# Designing a minibinder against gamma-glutamylcyclotransferase

The target is gamma-glutamylcyclotransferase from Gammaproteobacteria.

Target sequence: MSTLVAVYGTLKRGCSNHGLLQHSNFIGEDCLTCITLYDLGPYPGAKLQASQGIVVEVFDVDDREMQLLDNLEEYLADAPDQGMYDRQQVMTRFGLAWIYLYNRPVDEASAQRSGSWQAV

Starting binder sequence: MTEAEIRAEIFADELREIQEQLDAVDFDSEEDIEYLIHIDKQLRKFFRELPYVKSLEDARRAMDDLLEEIREFREKQLREAQ

Modelled complex:
């Protein structure tokens, strides 16, 4: 079964965790106004907070790949508010896609409300 | 830069070496994928806690603990793969 995932951080092409998606189909880029990114160190986290548009990359993933991403992000399906990240579906120009949302407190001064997250 | 990013600057050499381990991961190897995920989780824990560490010496101890955890995990994987 295939599923769309929108990624904004280390899973993007050219970023450190992208290899987990190396066999997935890259569908395209989108710009999502429903999320804001926050700085977690060398990693970003998204909150469902309005923005001027955050660039995401959308991939078509299978069930195994989705399990790897859930493991990486520490998503807990039976207690989604207790994992490091939750995930929810958002509308993209390619259809509904899952996006990982950071559950923990963030530094509001680190908010990025537009553009692409840049790996350092 | 955030406070966490400022504090992490003092560990640039250690973080670069960890990045070299991540860069060497074979994404066709289940063991290497487990290693990468373990490293990523340990790094996220380290950066999440770093702003609340009371002293530079405690921050260095936290980095030493991170490096030891990563090394021990990998040594165990390699031993079990033989």
């Amino acid at each position: 079964m295939s599923t769309l995932v929108a990624v904004y951080g280390t899973l993007k092409r050219g970023c450190s965790n992208h290899g987990l998606l190396q066999h997935s189909n890259f569908i395209g880029e989108d710009c999502l106004t429903c999320i804001t990114l926050y700085d977690l160190g060398p990693y970003p986290g998204a909150k469902l907070q309005a923005s001027q548009g955050i660039v995401v990359e959308v991939f078509d993933v299978d069930d195994r790949e989705m399990q790897l991403l859930d493991n990486l992000e520490e998503y807990l399906a039976d207690a989604p508010d207790q994992g490091m990240y939750d995930r929810q579906q958002v509308m993209t120009r390619f259809g509904l896609a899952w996006i990982y949302l950071y559950n923990r407190p963030v530094d509001e001064a680190s908010a990025q409300r537009s553009g692409s997250w840049q790996a350092v | 830069m955030t406070e966490a990013e400022i504090r992490a600057e003092i560990f640039a050499d250690e973080l670069r070496e960890i990045q070299e381990q991540l860069d060497a991961v074979d994404f066709d190897s289940e063991e290497d994928i487990e290693y990468l995920i373990h490293i990523d989780k340990q790094l996220r824990k380290f950066f999440r806690e770093l702003p609340y560490v009371k002293s530079l010496e405690d921050a260095r101890r936290a980095m030493d603990d991170l490096l030891e955890e990563i090394r021990e995990f990998r040594e165990k994987q390699l031993r079990e793969a033989q």

Every structure and every effect on binding here is a computed prediction, not a measurement.

## Round 1

Binder R44 lies against target Y43 and forms a salt bridge with E73, while binder E5 and R48 sit near like charges, target D39 and R104. Is E5N+R44Y+R48W positive, negative or null for affinity?

Strongly negative, the prediction says. The variant cannot be placed reliably on the target, so no contacts explain the loss. The starting design remains the reference, the best design so far, on which each round builds.

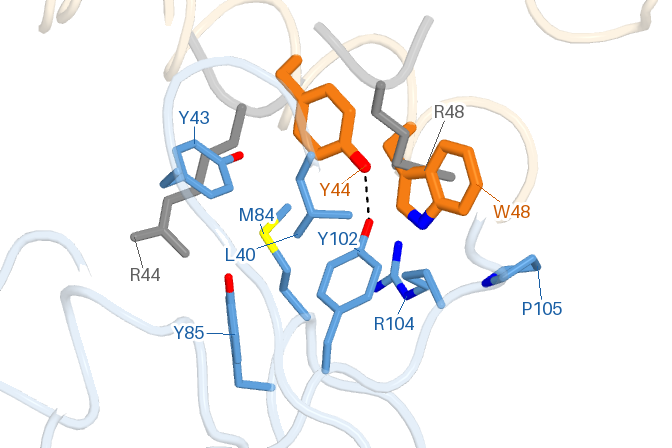
R44Y+R48W near target Y43, M84 and R104, with old side chains gray, new ones orange and target residues blue. Each close-up shows one of several predicted models, with close polar atoms joined by dashes; the discussion ignores those that don't recur across predictions.

## Round 2

In the binder's second helix, L43 rests on target Y43, and Y52 has no lasting target contact. True or false: L43A+Y52Q would boost affinity.

True, predicted affinity goes up, and this becomes the reference. Neither new residue holds a contact, but binder L36 now meets target L20. A smaller residue at 43 may let the helix settle differently, though neither replacement is tested alone.

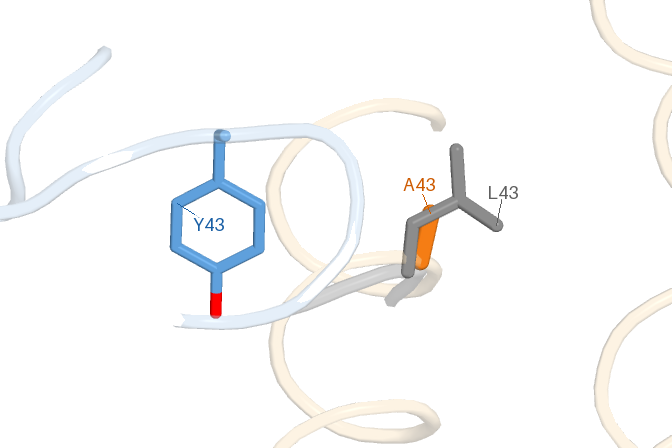
L43A beside target Y43.

## Round 3

Binder loop residue F27 covers target G19 and L20. Binder K41, in the second helix, hydrogen-bonds to target N71 and touches E74. Where does F27L+K41R stand relative to the reference?

Behind it in predicted binding. R41 adds a salt bridge to target E74, but L27 contacts target G19 and Q22 without reaching L20, which binder I33 and L36 also release. Losing this hydrophobic cover may outweigh the new charge pair.

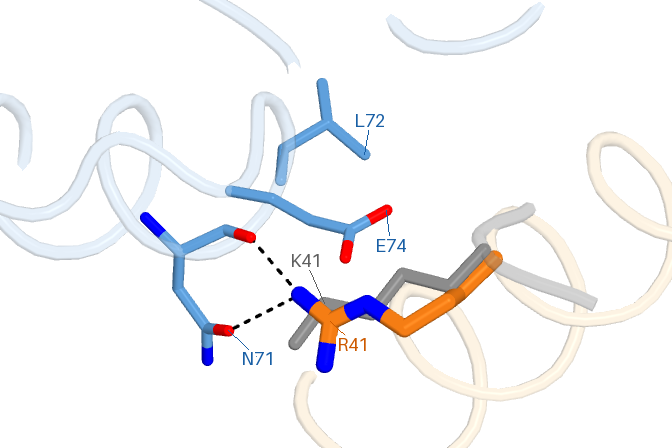
K41R beside target N71, L72 and E74.

## Round 4

Binder R44 engages target Y43, E73 and the L72 backbone, while binder R48 touches target M84 near R104. How does R44H+R48F rate for affinity?

Negative, by prediction. H44 lies against target Y43, M84 and Y85, and F48 against target R104. These ring contacts apparently cannot replace the salt bridge and hydrogen bonds of R44.

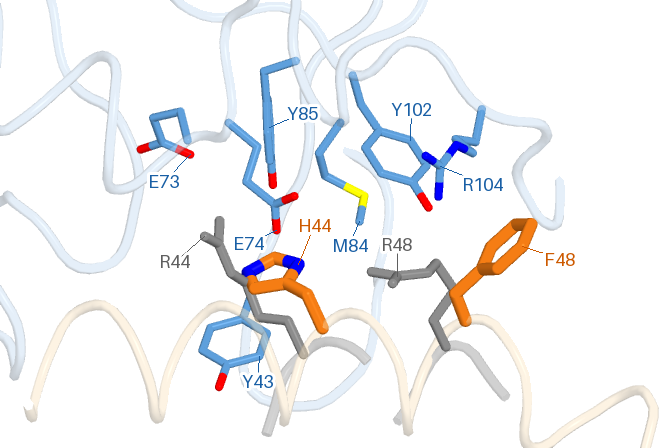
R44H+R48F among target Y43, E73, M84, Y85 and R104.

## Round 5

In the binder's loop, F27 covers target G19 and L20, and D28 hydrogen-bonds to target Q22 and H23. Binder Q19 has no steady partner. True or false: Q19T+F27N+D28E would strengthen binding.

False; computed affinity falls sharply. N27 touches only target Q22, while T19 and E28 hold no contact. The loop's loosened grip is the likely cause.

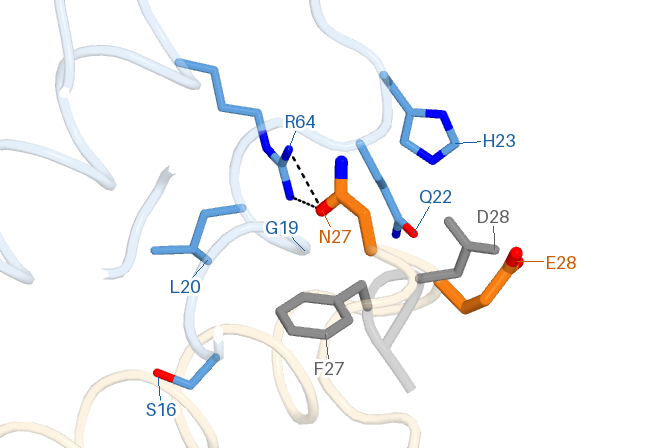
F27N+D28E near target G19, L20, Q22 and H23.

## Round 6

Binder L22, in the first helix, and P51, in the second, make no lasting contact, while K41 meets target N71 and E74. Where does L22K+K41R+P51K stand?

Ahead in predicted binding, so it becomes the reference. R41 keeps the hydrogen bonds to target N71 and adds a salt bridge to E74. K22 grazes target S16 and N17, and K51 brushes target D39, L40 and G41. The salt bridge may help, as may removing a helical proline, but K41R also appeared in the round 3 loss and cannot claim the credit alone.

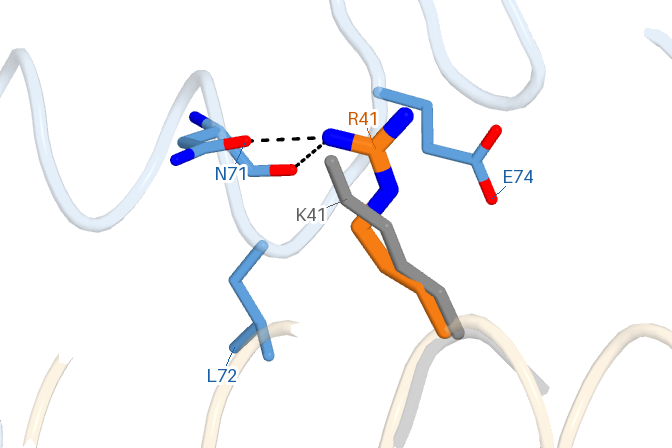
K41R with target N71, L72 and E74.

## Round 7

In the binder's second helix, E30 pairs with target R64, and R41 with target E74. Is E30Y+R41W positive, negative or null for affinity?

Negative, as modelled. Y30 only skims target R64, while W41 lies on target N71 and E74 and hydrogen-bonds to the backbone of N71 and L72. Neither aromatic residue can form a salt bridge, which plausibly explains the drop.

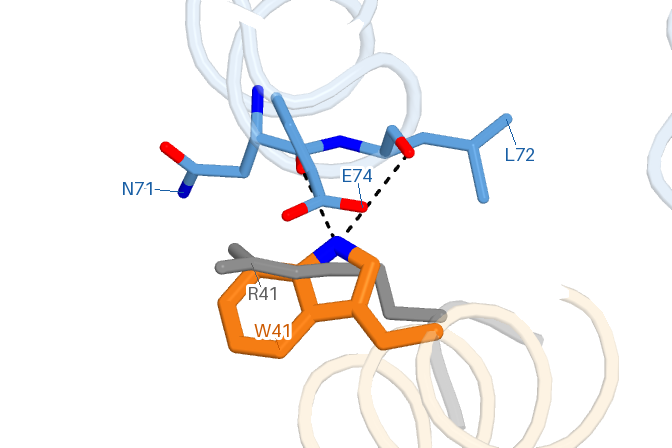
R41W beside target N71, L72 and E74.

## Round 8

Binder R7 has no steady contact, R41 engages target N71 and E74, and R44 engages target Y43 and E73. True or false: R7M+R41K+R44M would raise affinity.

False; predicted affinity drops steeply. M44 nestles among target L40, Y43, M84 and Y102, and K41 still bonds to target N71. However, the salt bridges to target E73 and E74 vanish, suggesting that this acidic patch needs charge pairing more than extra packing.

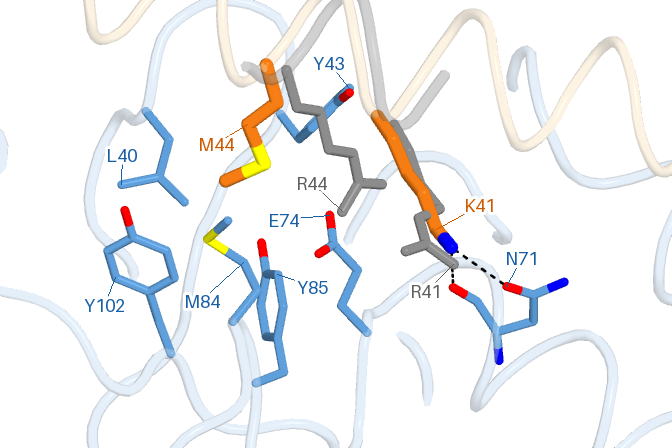
R41K+R44M among target Y43, N71, E74 and M84.

## Round 9

Binder D40 hydrogen-bonds to target N17 and touches L72. Binder R44 holds target Y43 and E73, and binder R7 has no partner. How does R7D+D40N+R44S compare with the reference?

It falls behind in modelled binding. N40 preserves the aspartate's contacts, S44 hydrogen-bonds to target Y43, and D7 stays unengaged. The salt bridges to target E73 and E74 are again missing, a likely cost.

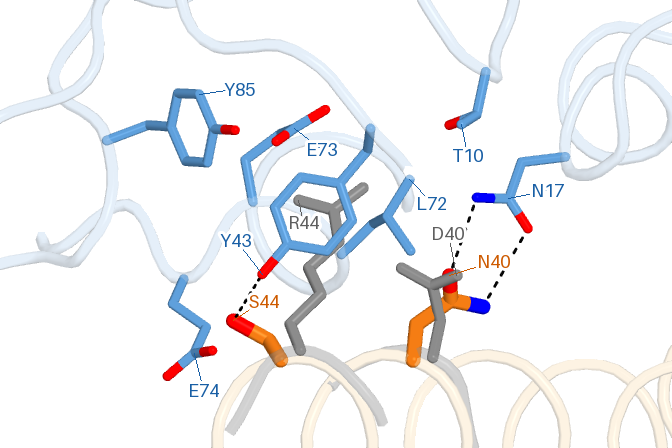
D40N+R44S near target N17, Y43, L72 and E73.

## Round 10

Binder I37, in the second helix, sits against target N71 and L72. How does I37V rate for affinity?

Strongly negative, by prediction. V37 touches the same residues, so the contacts do not explain the loss. Valine is one carbon smaller and may fill the space less snugly.

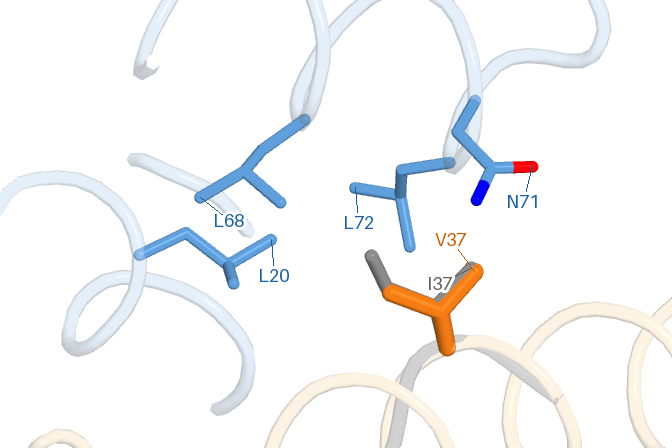
I37V among target L20, L68, N71 and L72.

## Round 11

Binder F27 rests on target G19, L20 and Q22, and binder E30 pairs with target R64. True or false: F27R+E30D would improve affinity.

False; computed affinity goes far down. D30 keeps the salt bridge, but R27 loses target L20, and binder D28 loses its bond to target H23. A charged side chain probably suits this hydrophobic spot poorly.

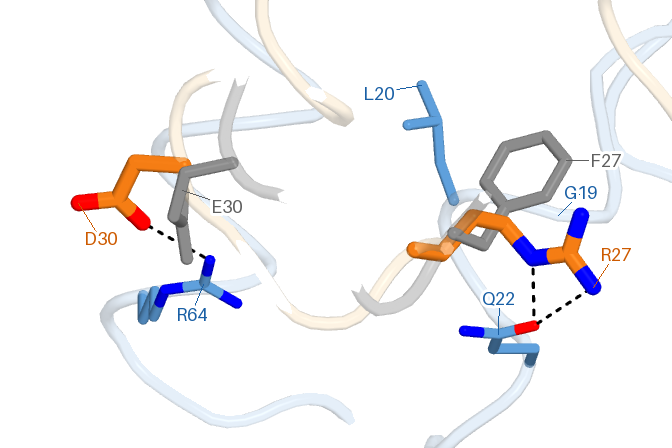
F27R+E30D near target G19, L20, Q22 and R64.

## Round 12

Binder E30 forms a salt bridge with target R64. Where does E30D alone stand?

About level with the reference in predicted binding, and it is not kept. The shorter acid still reaches target R64, so either length seems acceptable. This points to F27R as the main liability in round 11.

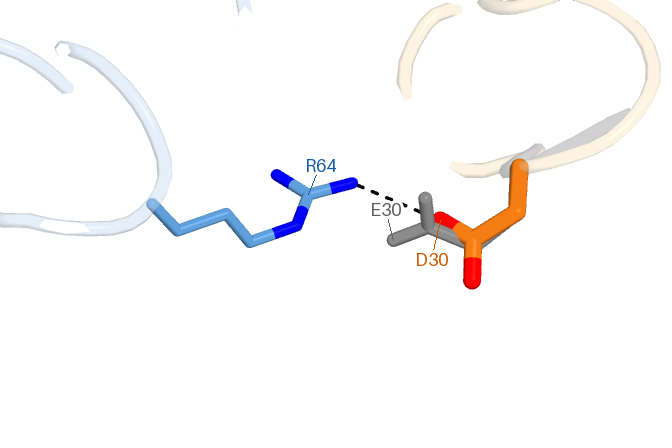
E30D beside target R64.

## Round 13

Binder K22 grazes target S16 and N17, and binder K51 grazes target D39, L40 and G41. Binder R41 bonds to target N71 and E74. Is K22A+R41E+K51I positive, negative or null for affinity?

Heavily negative, as computed. No dependable binding arrangement emerges, so the new contacts are unknown. Repulsion between binder E41 and target E74 is a reasonable guess, though the other replacements may contribute.

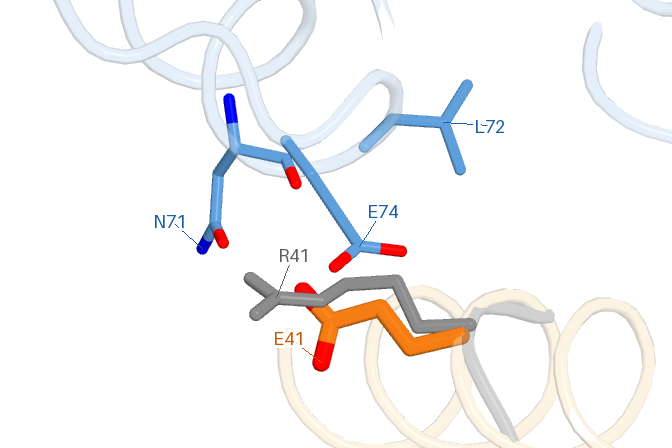
R41E near target N71, L72 and E74, with the variant laid onto the earlier design's pose.

## Round 14

Binder R44 lies on target Y43, shares a backbone hydrogen bond with it, and pairs with target E73. True or false: R44M alone would boost affinity.

False; predicted affinity plunges. M44 touches target Y43 and M84 but makes neither polar interaction. Methionine is also long and flexible, so arginine's charged tip is probably what matters. This replacement could account for much of the loss in round 8.

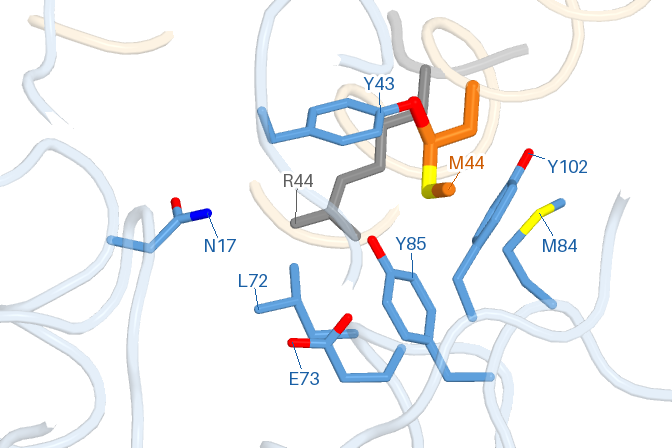
R44M among target Y43, E73 and M84.

## Round 15

Along the binder's second helix, I37 meets target N71 and L72, D40 meets target N17 and L72, and R44 meets target Y43 and E73. Where does I37V+D40T+R44Y stand?

Far behind the reference in predicted binding, with no trustworthy placement from which to read contacts. I37V and the removal of R44 have each been costly alone, so D40T cannot be judged.

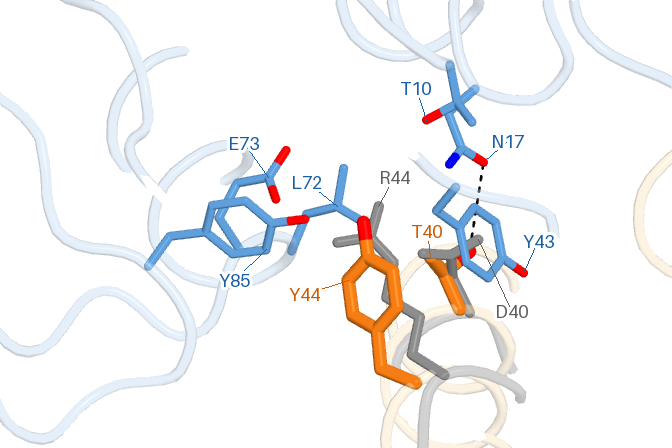
D40T+R44Y near target N17, Y43, L72 and E73.

## Round 16

Binder R41 hydrogen-bonds to the side chain and backbone of target N71 and pairs with E74. How does R41Y rate for affinity?

Strongly negative, the prediction says. Y41 still leans on target E74, but the hydrogen bonds and salt bridge are gone. The site appears to favor a flexible, positive hydrogen-bond donor over an aromatic ring.

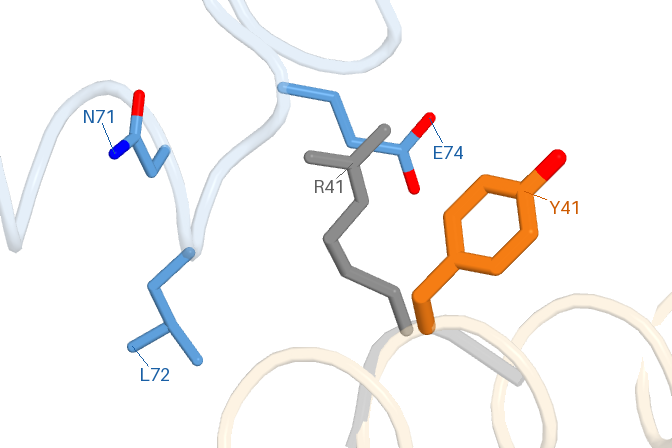
R41Y beside target N71, L72 and E74.

## Round 17

Binder E30 pairs with target R64, and binder I33 rests on target L68. True or false: E30R+I33G would tighten binding.

False; modelled affinity falls a long way. R30 hardly reaches target R64, G33 only skims target L20 and L68, and the binder's loop loses target G19 and H23. Like charges now face each other, and glycine removes packing and tends to weaken helices; either replacement could be responsible.

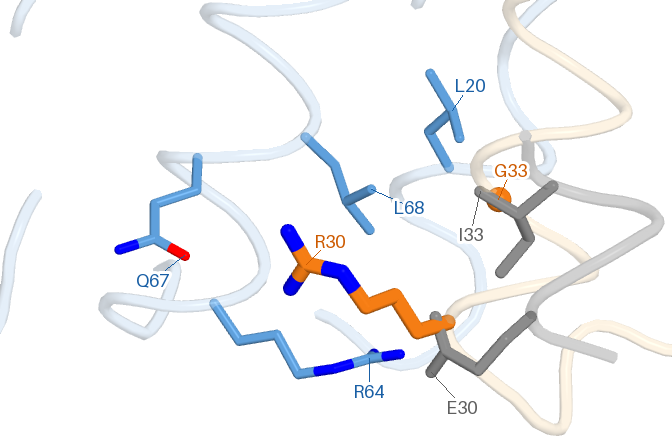
E30R+I33G near target L20, R64 and L68.

## Round 18

Binder L36, in the second helix, touches target L20. Where does L36F stand relative to the reference?

Ahead in predicted binding, and it is carried forward. F36 spans target N17 and L20. In the first helix, binder R7 gains target P42 and binder Q19 gains target S16. The larger ring probably fills the space better, outweighing lost contacts such as the bond from binder D28 to target H23.

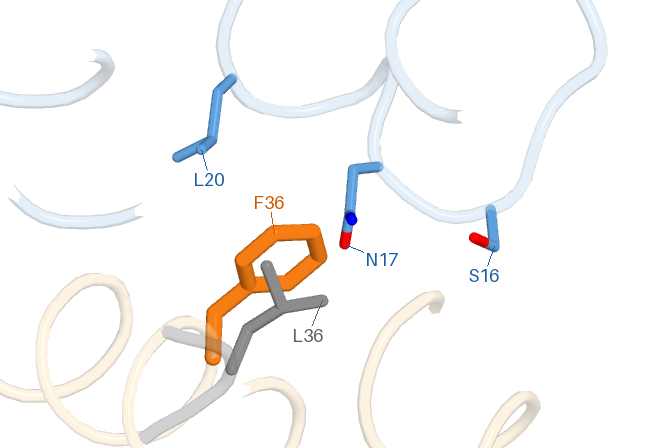
L36F beside target S16, N17 and L20.

## Round 19

Binder F27 covers target G19, L20 and Q22, binder F47 covers target P42 and Y43, and binder A24 has no lasting contact. Is A24G+F27L+F47H positive, negative or null for affinity?

Roughly null, as predicted, so the reference stands. L27 loses target L20 and H47 loses target Y43, while binder L15 gains target P42 and binder D28 regains target H23. These shifts may cancel, and F36 may make leucine at 27 easier to tolerate than in round 3.

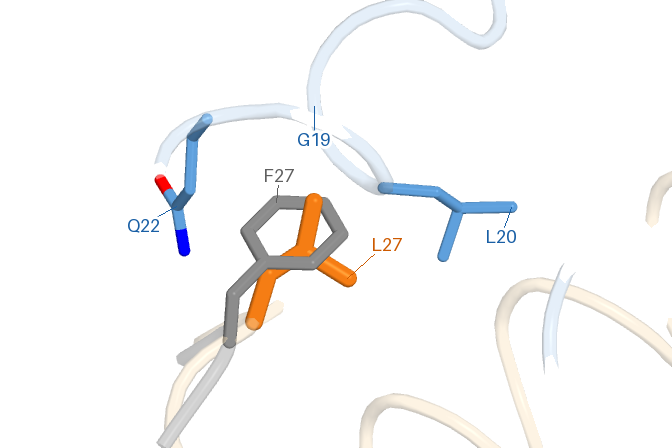
F27L beside target G19, L20 and Q22.

## What the target wants

The best design carries L22K+L36F+K41R+L43A+P51K+Y52Q, from rounds 2, 6 and 18. It is predicted to bind far better than the start, with a confidently modelled interface.

Final sequence: MTEAEIRAEIFADELREIQEQKDAVDFDSEEDIEYFIHIDRQARKFFRELKQVKSLEDARRAMDDLLEEIREFREKQLREAQ

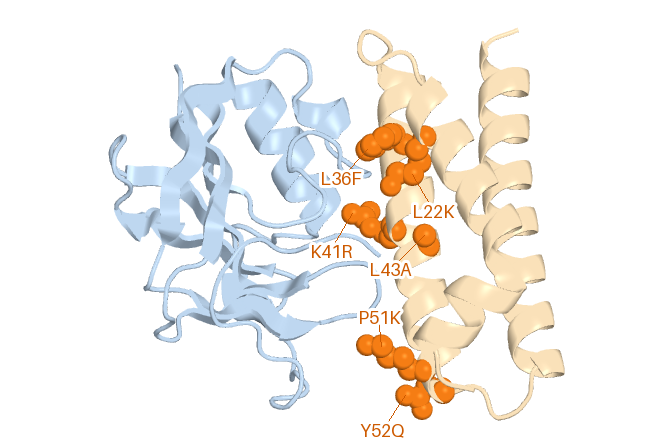
The final complex, with the target pale blue, the binder pale orange and side chains that differ from the start as orange spheres.

The predictions favor an interface carried mainly by the binder's second helix. They call for arginine at 44 to meet target Y43 and E73, and arginine at 41 to meet target N71 and E74. Either acid at 30 serves target R64. Binder D40 hydrogen-bonds to target N17, though its contribution is never isolated.

They also favor full hydrophobic side chains: phenylalanine at 36 against target N17 and L20, and isoleucine at 37 against target N71 and L72. Less directly supported are I33 against target L68, F47 against target P42 and Y43, and a hydrophobic residue at 27 near target G19 and L20. The first helix adds contacts with target S16, N17 and P42.

The changes to avoid, by these predictions, are uncharged residues at 44, aromatic or acidic ones at 41, polar or charged ones at 27, a shortened side chain at 37, and charge reversal at 30 combined with glycine at 33.